# Designing a minibinder for nucleoid-associated protein CMF70_08145

The surface covered by the binder was largely greasy: helical leucines and methionines, interspersed with glutamines and lysines, beside a proline-rich tail. It belonged to CMF70_08145, a nucleoid-associated protein from Alphaproteobacteria.

Target sequence: MTDLGQIFKQAQNLQGMMQKLQKELSRITVTGESAGGMCEVTLNGKGEANSVKVDPSLLSSGDSKMLEDLLVTAFNKAKAKVDEEKRDKLSKLTGGFPVPPGIQLPF

Starting binder, a helical protein of 69 residues: DDLLEEVQRTQVRIMADVERLERRSGRSGARRALRMLRRELGPDVFPFFRLFVSPEEVEAARRRLRAEQ

This is the structural model for those sequences.
């Protein structure tokens, strides 16, 4: 029972540290771009969009389908960057070993 | 950072303690400890923690932790 009690206390400590880590990761910000930077999407670590920036030249073209495609591209690039940054910060927990496909990160 | 290192140290310590409990009390003791860990860590954290169940991975992480001191 003493051994199990020690494990219980350490599990509570680990959960607290993981919550702190989640907060730190949620504050990451990244920017994804398309069309040479004419579309930019900035996401935070929670996956929320902080801003979207569109060059006025894309608005004057009148091609809304192209703009929509470029925004999707910028968003998906931003999402890939935030996922990569989270994985890089978590790599110490795996000892540098990549997280296997299909394993959901706790964040 | 220092937080990630503390998480890794704590994870290694927990798994070493579970392994020691298994040697002393058999599989029933280890199973009880893992069930409690699943409850305390929750569905978001416990699967991530389980990635390093093998004794080889625990020992490797333990050695890296010592080398970083």
């Amino acid at each position: 029972m003493t051994d199990l009690g020690q494990i219980f206390k350490q599990a509570q400590n680990l959960q607290g540290m993981m919550q702190k880590l989640q907060k730190e990761l949620s504050r990451i910000t990244v920017t994804g771009e398309s069309a040479g930077g004419m579309c930019e999407v900035t996401l935070n670590g929670k996956g929320e969009a902080n801003s979207v920036k569109v060059d006025p030249s894309l608005l004057s073209s009148g091609d809304s389908k192209m703009l929509e495609d470029l925004l999707v591209t910028a968003f998906n690039k931003a999402k890939a960057k935030v996922d990569e940054e989270k994985r890089d910060k978590l790599s110490k927990l795996t000892g540098g070993f990549p997280v296997p496909p299909g394993i959901q990160l706790p964040f | 950072d220092d937080l990630l290192e503390e998480v890794q140290r704590t994870q290694v310590r927990i798994m070493a303690d579970v392994e020691r409990l298994e040697r002393r009390s058999g599989r029933s003791g280890a199973r009880r400890a893992l069930r409690m860990l699943r409850r305390e860590l929750g569905p978001d954290v416990f699967p991530f923690f389980r990635l390093f169940v093998s004794p080889e991975e625990v020992e490797a992480a333990r050695r890296r932790l010592r080398a970083e001191q």

All structures and binding effects described here came from computation rather than experiment. Each step added mutations to the baseline, the best binder up to that point, and was compared with it.

## Step 1: D17L, R32F, L51D and R64H

With D17L, R32F, L51D and R64H, the binder was predicted to bind more weakly. Its Asp17, Leu51 and Arg64 had rested on target Ile7, Ile103 and Gly95, respectively, while Arg32 grazed target Leu4. The variant could not be placed reliably, leaving the cause unresolved.

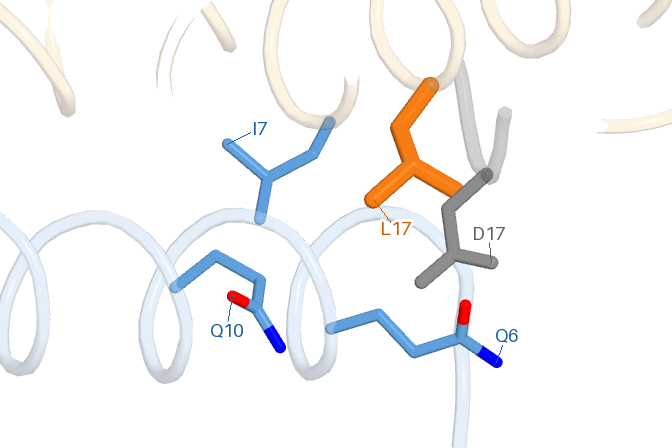
D17L near target Gln6, Ile7 and Gln10, with the old side chain gray, the new one orange and target residues blue. In every panel, a dashed line is a polar contact in that particular model; a bond that most other predictions lack is treated as absent in the text.

## Step 2: R13Q and F52W

R13Q and F52W left predicted binding essentially unchanged. Binder position 13 only brushed target Gln10 either way. In the third helix, the larger Trp52 kept phenylalanine's contact with target Leu93 but lost Thr94. The baseline stood.

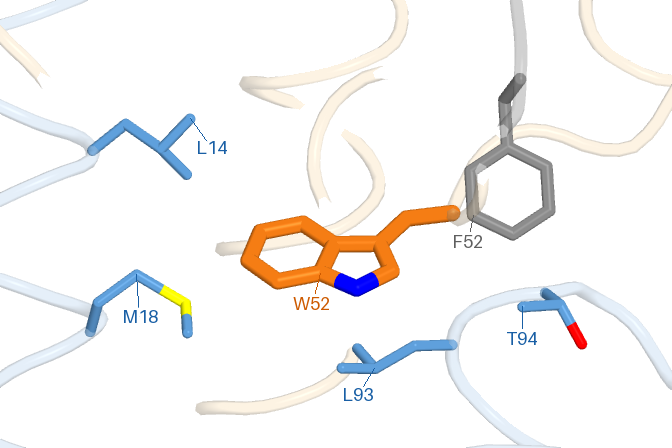
F52W near target Leu14, Met18, Leu93 and Thr94, with the old binder laid onto the new pose.

## Step 3: L4E and Q8R

The variant carrying L4E and Q8R was predicted to bind more tightly and became the baseline. In the binder's first helix, Glu4 retained leucine's packing against target Leu21, Lys92 and Leu93 and formed a salt bridge with Lys89, despite the like charge of target Glu24 nearby. Binder Arg8 lay against target Leu93 and Thr94, reaching a stretch that glutamine had only skimmed. Either mutation could have helped.

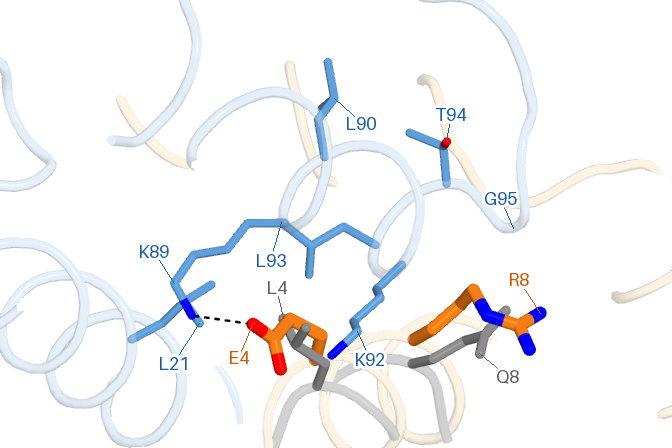
L4E and Q8R among target Leu21, Lys89, Lys92, Leu93 and Thr94.

## Step 4: R13Y and L41M

Weaker binding was predicted for R13Y with L41M. Binder Tyr13 hardly reached the target. In the second helix, Met41 kept leucine's contacts with target Ala11 and Leu14 but lost Gln15, and binder Val45 left target Met18. Flexible methionine may have fitted less snugly.

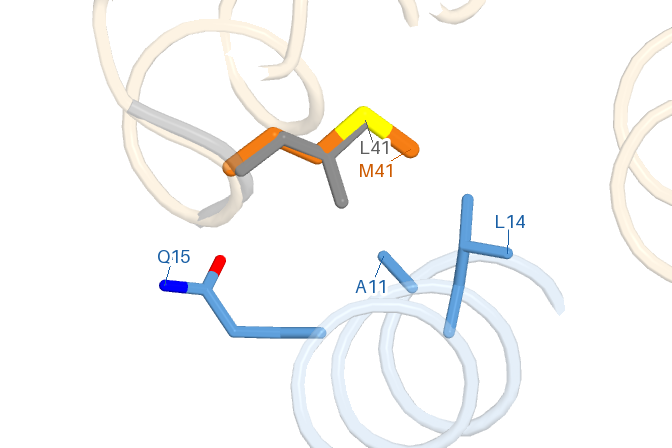
L41M beside target Ala11, Leu14 and Gln15.

## Step 5: E4Q and I14L

E4Q and I14L together were predicted to bind far more weakly, and no dependable complex emerged. Binder Gln4 lacked the charge that had paired with target Lys89, while I14L reshaped a side chain that had packed against target Gln10 and Leu14. Their effects could not be separated.

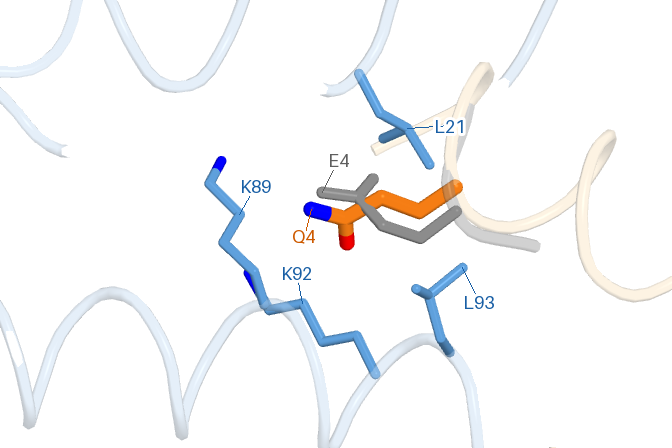
E4Q near target Leu21, Lys89, Lys92 and Leu93.

## Step 6: E4S and R8Q

Introducing E4S and R8Q weakened predicted binding. The short binder Ser4 touched only target Lys92, giving up Leu21, Leu93 and the salt bridge, and binder Gln8 kept target Leu93 but lost Thr94. Binder Asp1 took over the pairing with target Lys89, apparently without making up for those losses.

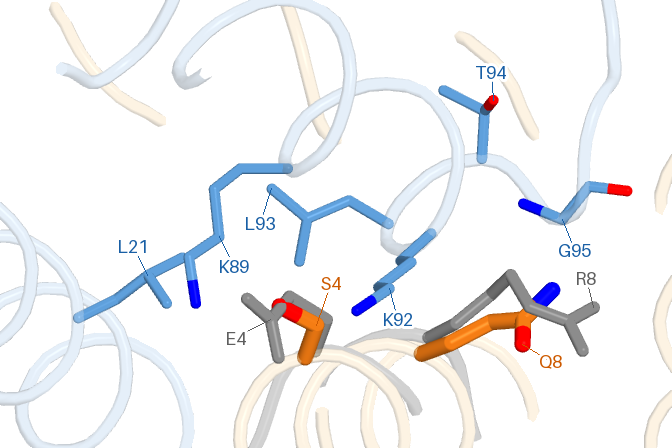
E4S and R8Q with target Leu21, Lys89, Lys92, Leu93 and Thr94.

## Step 7: R24N and L41T

A binder with R24N and L41T was expected to bind more weakly. Its Asn24 lost arginine's salt bridge to target Asp3, and its Thr41 scarcely reached target Ala11, Leu14 and Gln15. Threonine was probably too short to fill leucine's place, although the lost charge could also have mattered.

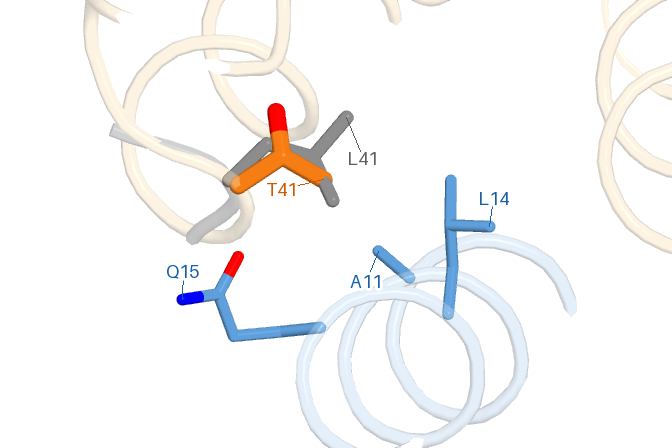
L41T facing target Ala11, Leu14 and Gln15.

## Step 8: Q11I and L51S

Tighter binding was predicted for Q11I with L51S, and both were carried forward. Binder Ile11 packed against target Leu14 as glutamine had, but with a wholly nonpolar side chain. Binder Ser51 largely withdrew from target Ile103, while binder Phe48 gained contact with Ile103 and Gln104 of the tail. The smaller serine may have let the tail settle against that ring.

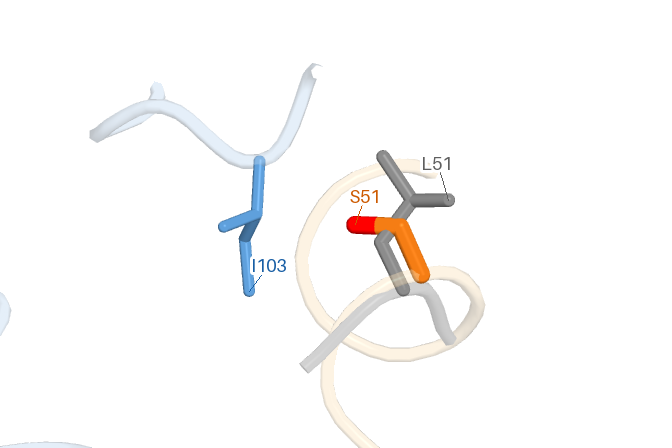
L51S beside target Ile103, with the old binder laid onto the new pose.

## Step 9: D17V and F52L

D17V and F52L made no appreciable difference to predicted binding and were not kept. Binder Val17 added target Asp3 and Gln6 to its contact with Ile7. Binder Leu52 held target Thr94 and Ile103 but lost Leu93. An aromatic ring seemed dispensable there.

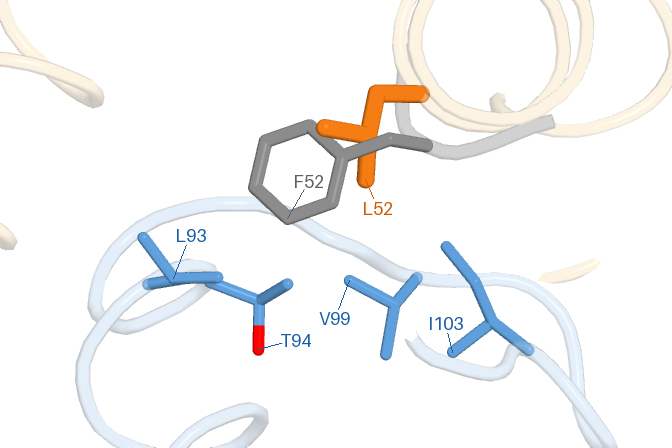
F52L among target Leu93, Thr94, Val99 and Ile103.

## Step 10: E6Q and L37V

With E6Q and L37V, predicted binding stayed about level, as did the baseline. Binder Gln6 loosened its contact with target Met17. Binder position 37 shifted from target Ile7 to Ala11, while binder Val18 picked up Ile7, perhaps compensating.

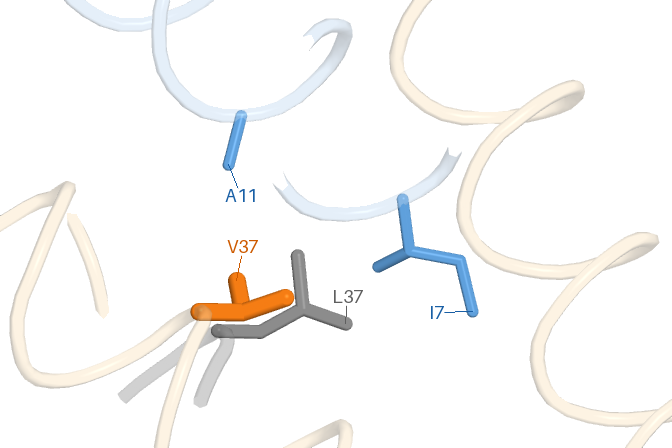
L37V near target Ile7 and Ala11.

## Step 11: I11E and E40L

The combination of I11E and E40L was predicted to bind much more weakly. Binder Leu40 kept target Phe8 and added Ala11, Gln12 and a backbone hydrogen bond to Gln15. However, binder Glu11 placed a charge against target Leu14, and binder Phe48 lost target Met18 and Gln104. Stripping water from a carboxylate beside a leucine was a plausible cost.

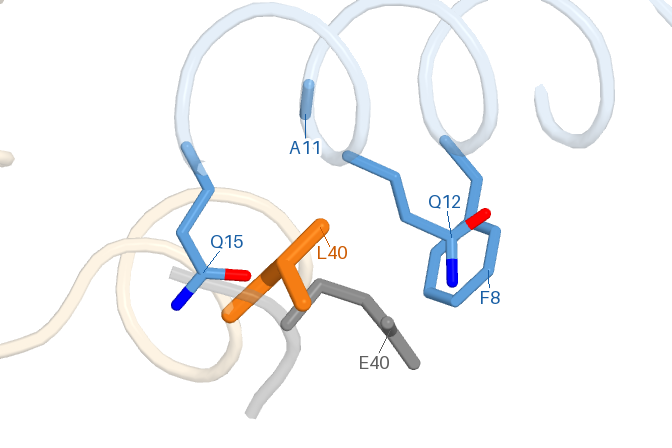
E40L beside target Phe8, Ala11, Gln12 and Gln15.

## Step 12: M36H and D44Y

M36H with D44Y gave weaker predicted binding. Binder Met36 had spanned target Leu4, Ile7 and Phe8, whereas the stiffer, more polar histidine reached only Phe8. Tyr44, in a binder loop, gained target Gln104, but that apparently did not offset the lost packing.

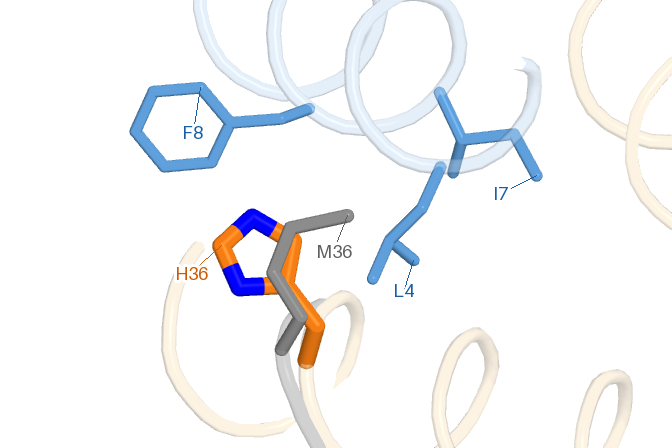
M36H against target Leu4, Ile7 and Phe8.

## Step 13: V7I, M15L, L37V and V45N

The binder bearing V7I, M15L, L37V and V45N was predicted to bind more tightly and became the baseline. Its Ile7, one carbon larger than valine, added target Leu14 and Leu21 to contacts with Met17, Met18 and Leu93. Its Asn45 stayed against target Met18 and hydrogen-bonded to Gln15. Binder Leu15 made no lasting contact, and Val37 again moved to target Ala11. Fuller packing and the new hydrogen bond were the likeliest contributors, though neither was tested alone.

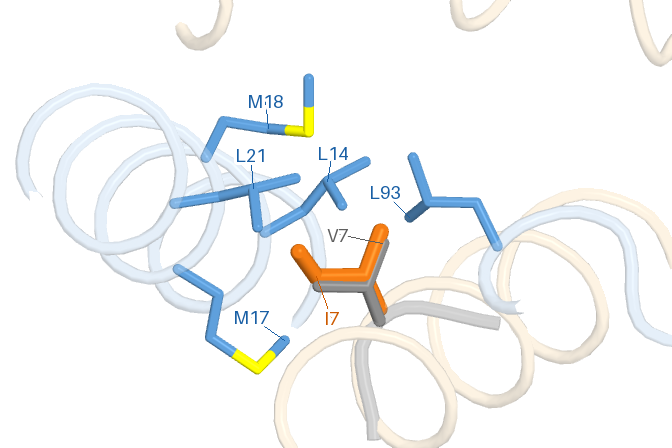
V7I among target Leu14, Met17, Met18, Leu21 and Leu93.

## Step 14: E6D and I7N

Predicted binding fell sharply with E6D and I7N, and the variant had no reliable placement. E6D shortened a side chain that had lain against target Met17. I7N put a polar amide where isoleucine had met a cluster of target leucines and methionines, probably the greater disruption.

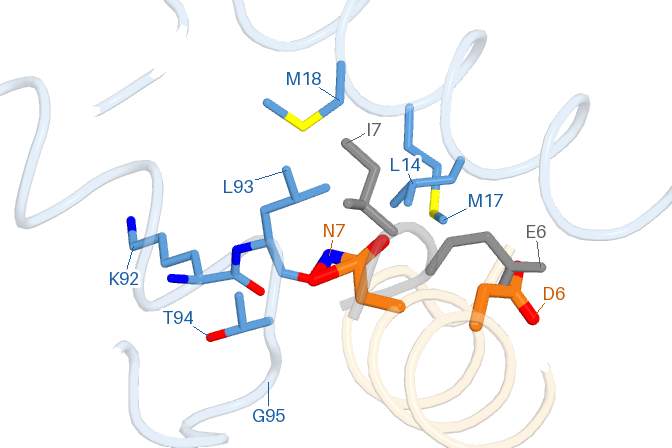
I7N and E6D near target Leu14, Met17, Met18 and Leu93.

## Step 15: D2S and E40V

D2S and E40V were predicted to bind about as tightly as the baseline, which was retained. Binder position 2 had no persistent contact either way, and Val40 touched target Phe8, Ala11 and Gln12 just as glutamate had. This tolerance of a nonpolar residue hinted that I11E was the larger problem in step 11.

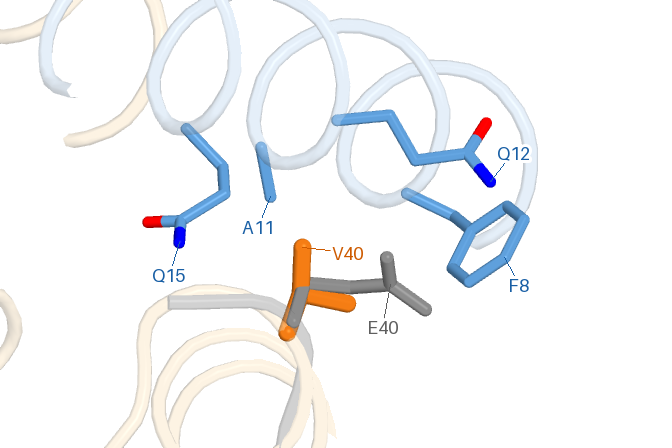
E40V beside target Phe8, Ala11, Gln12 and Gln15.

## Step 16: E6F, I7V, D17L and R24S

Far weaker binding was predicted for E6F, I7V, D17L and R24S. Binder Phe6 stayed on target Met17, Leu17 added target Gln6, and Ser24 lost a faint contact with the target's N-terminus. Binder Val7 lost target Met18, and contacts with the tail's Phe97 and Gln104 disappeared. Valine had served in earlier baselines, so it may not explain the whole drop.

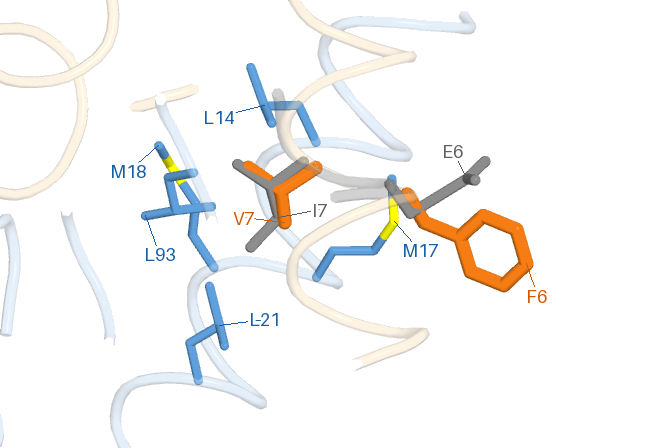
I7V and E6F with target Leu14, Met17, Met18, Leu21 and Leu93.

## Step 17: V12I and S51D

With V12I and S51D, the binder was predicted to bind more weakly. Its Ile12 lost valine's contact with target Phe97, as did its Phe52. Binder Asp51 only grazed target Pro100 and Ile103, where serine had nestled. A charge may have suited this nonpolar tail poorly, consistent with step 1.

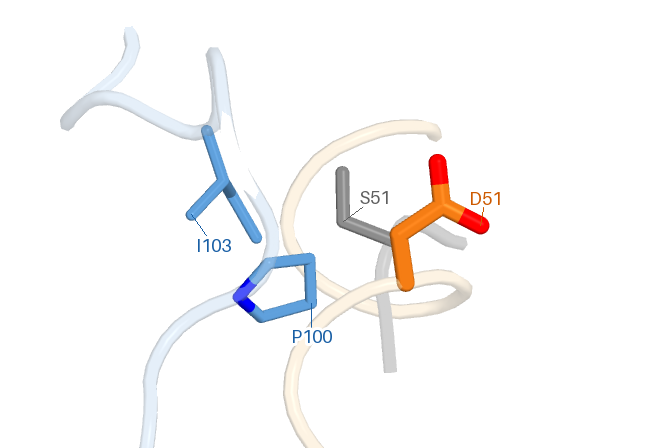
S51D near target Pro100 and Ile103.

## What the target favored

The best design came from step 13 and carried L4E, V7I, Q8R, Q11I, M15L, L37V, V45N and L51S. It was predicted to bind far more tightly than the starting binder, with a confidently modelled interface.

Final sequence: DDLEEEIRRTIVRILADVERLERRSGRSGARRALRMVRRELGPDNFPFFRSFVSPEEVEAARRRLRAEQ

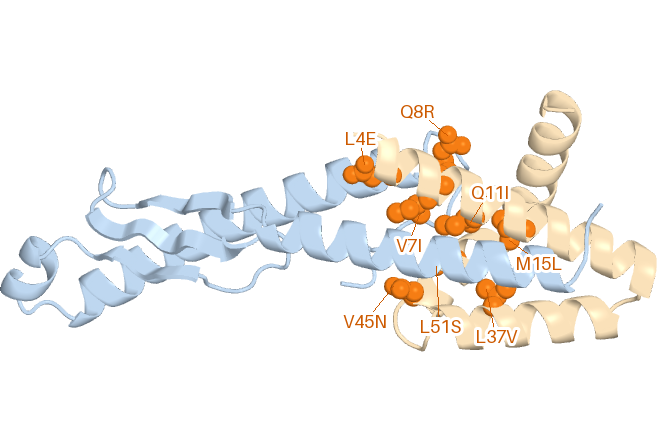
The final complex, with the target pale blue, the binder pale orange and side chains that differ from the start as orange spheres.

The predictions favored a nonpolar core on the binder's first helix: Ile7 among the target's leucines and methionines, with Ile11 and Ile14 against target Leu14. Alongside it, they favored long charged side chains, with binder Glu4 pairing with target Lys89 and binder Arg8 lying across target Leu93 and Thr94.

Farther along, the preferred binder residues were Met36 over target Leu4, Ile7 and Phe8, Leu41 against target Leu14, and Asn45 bonding to target Gln15. The target's tail was held by binder Val12, Phe48, a small uncharged Ser51 and a bulky nonpolar residue at 52. Binder positions 2, 37 and 40 appeared tolerant.

Because mutations always came in groups, individual preferences remained inferences. The predictions argued against polar or charged replacements at binder positions 7, 11 and 36, aspartate at 51, removing the charge at 4, and exchanging Leu41 for methionine or threonine.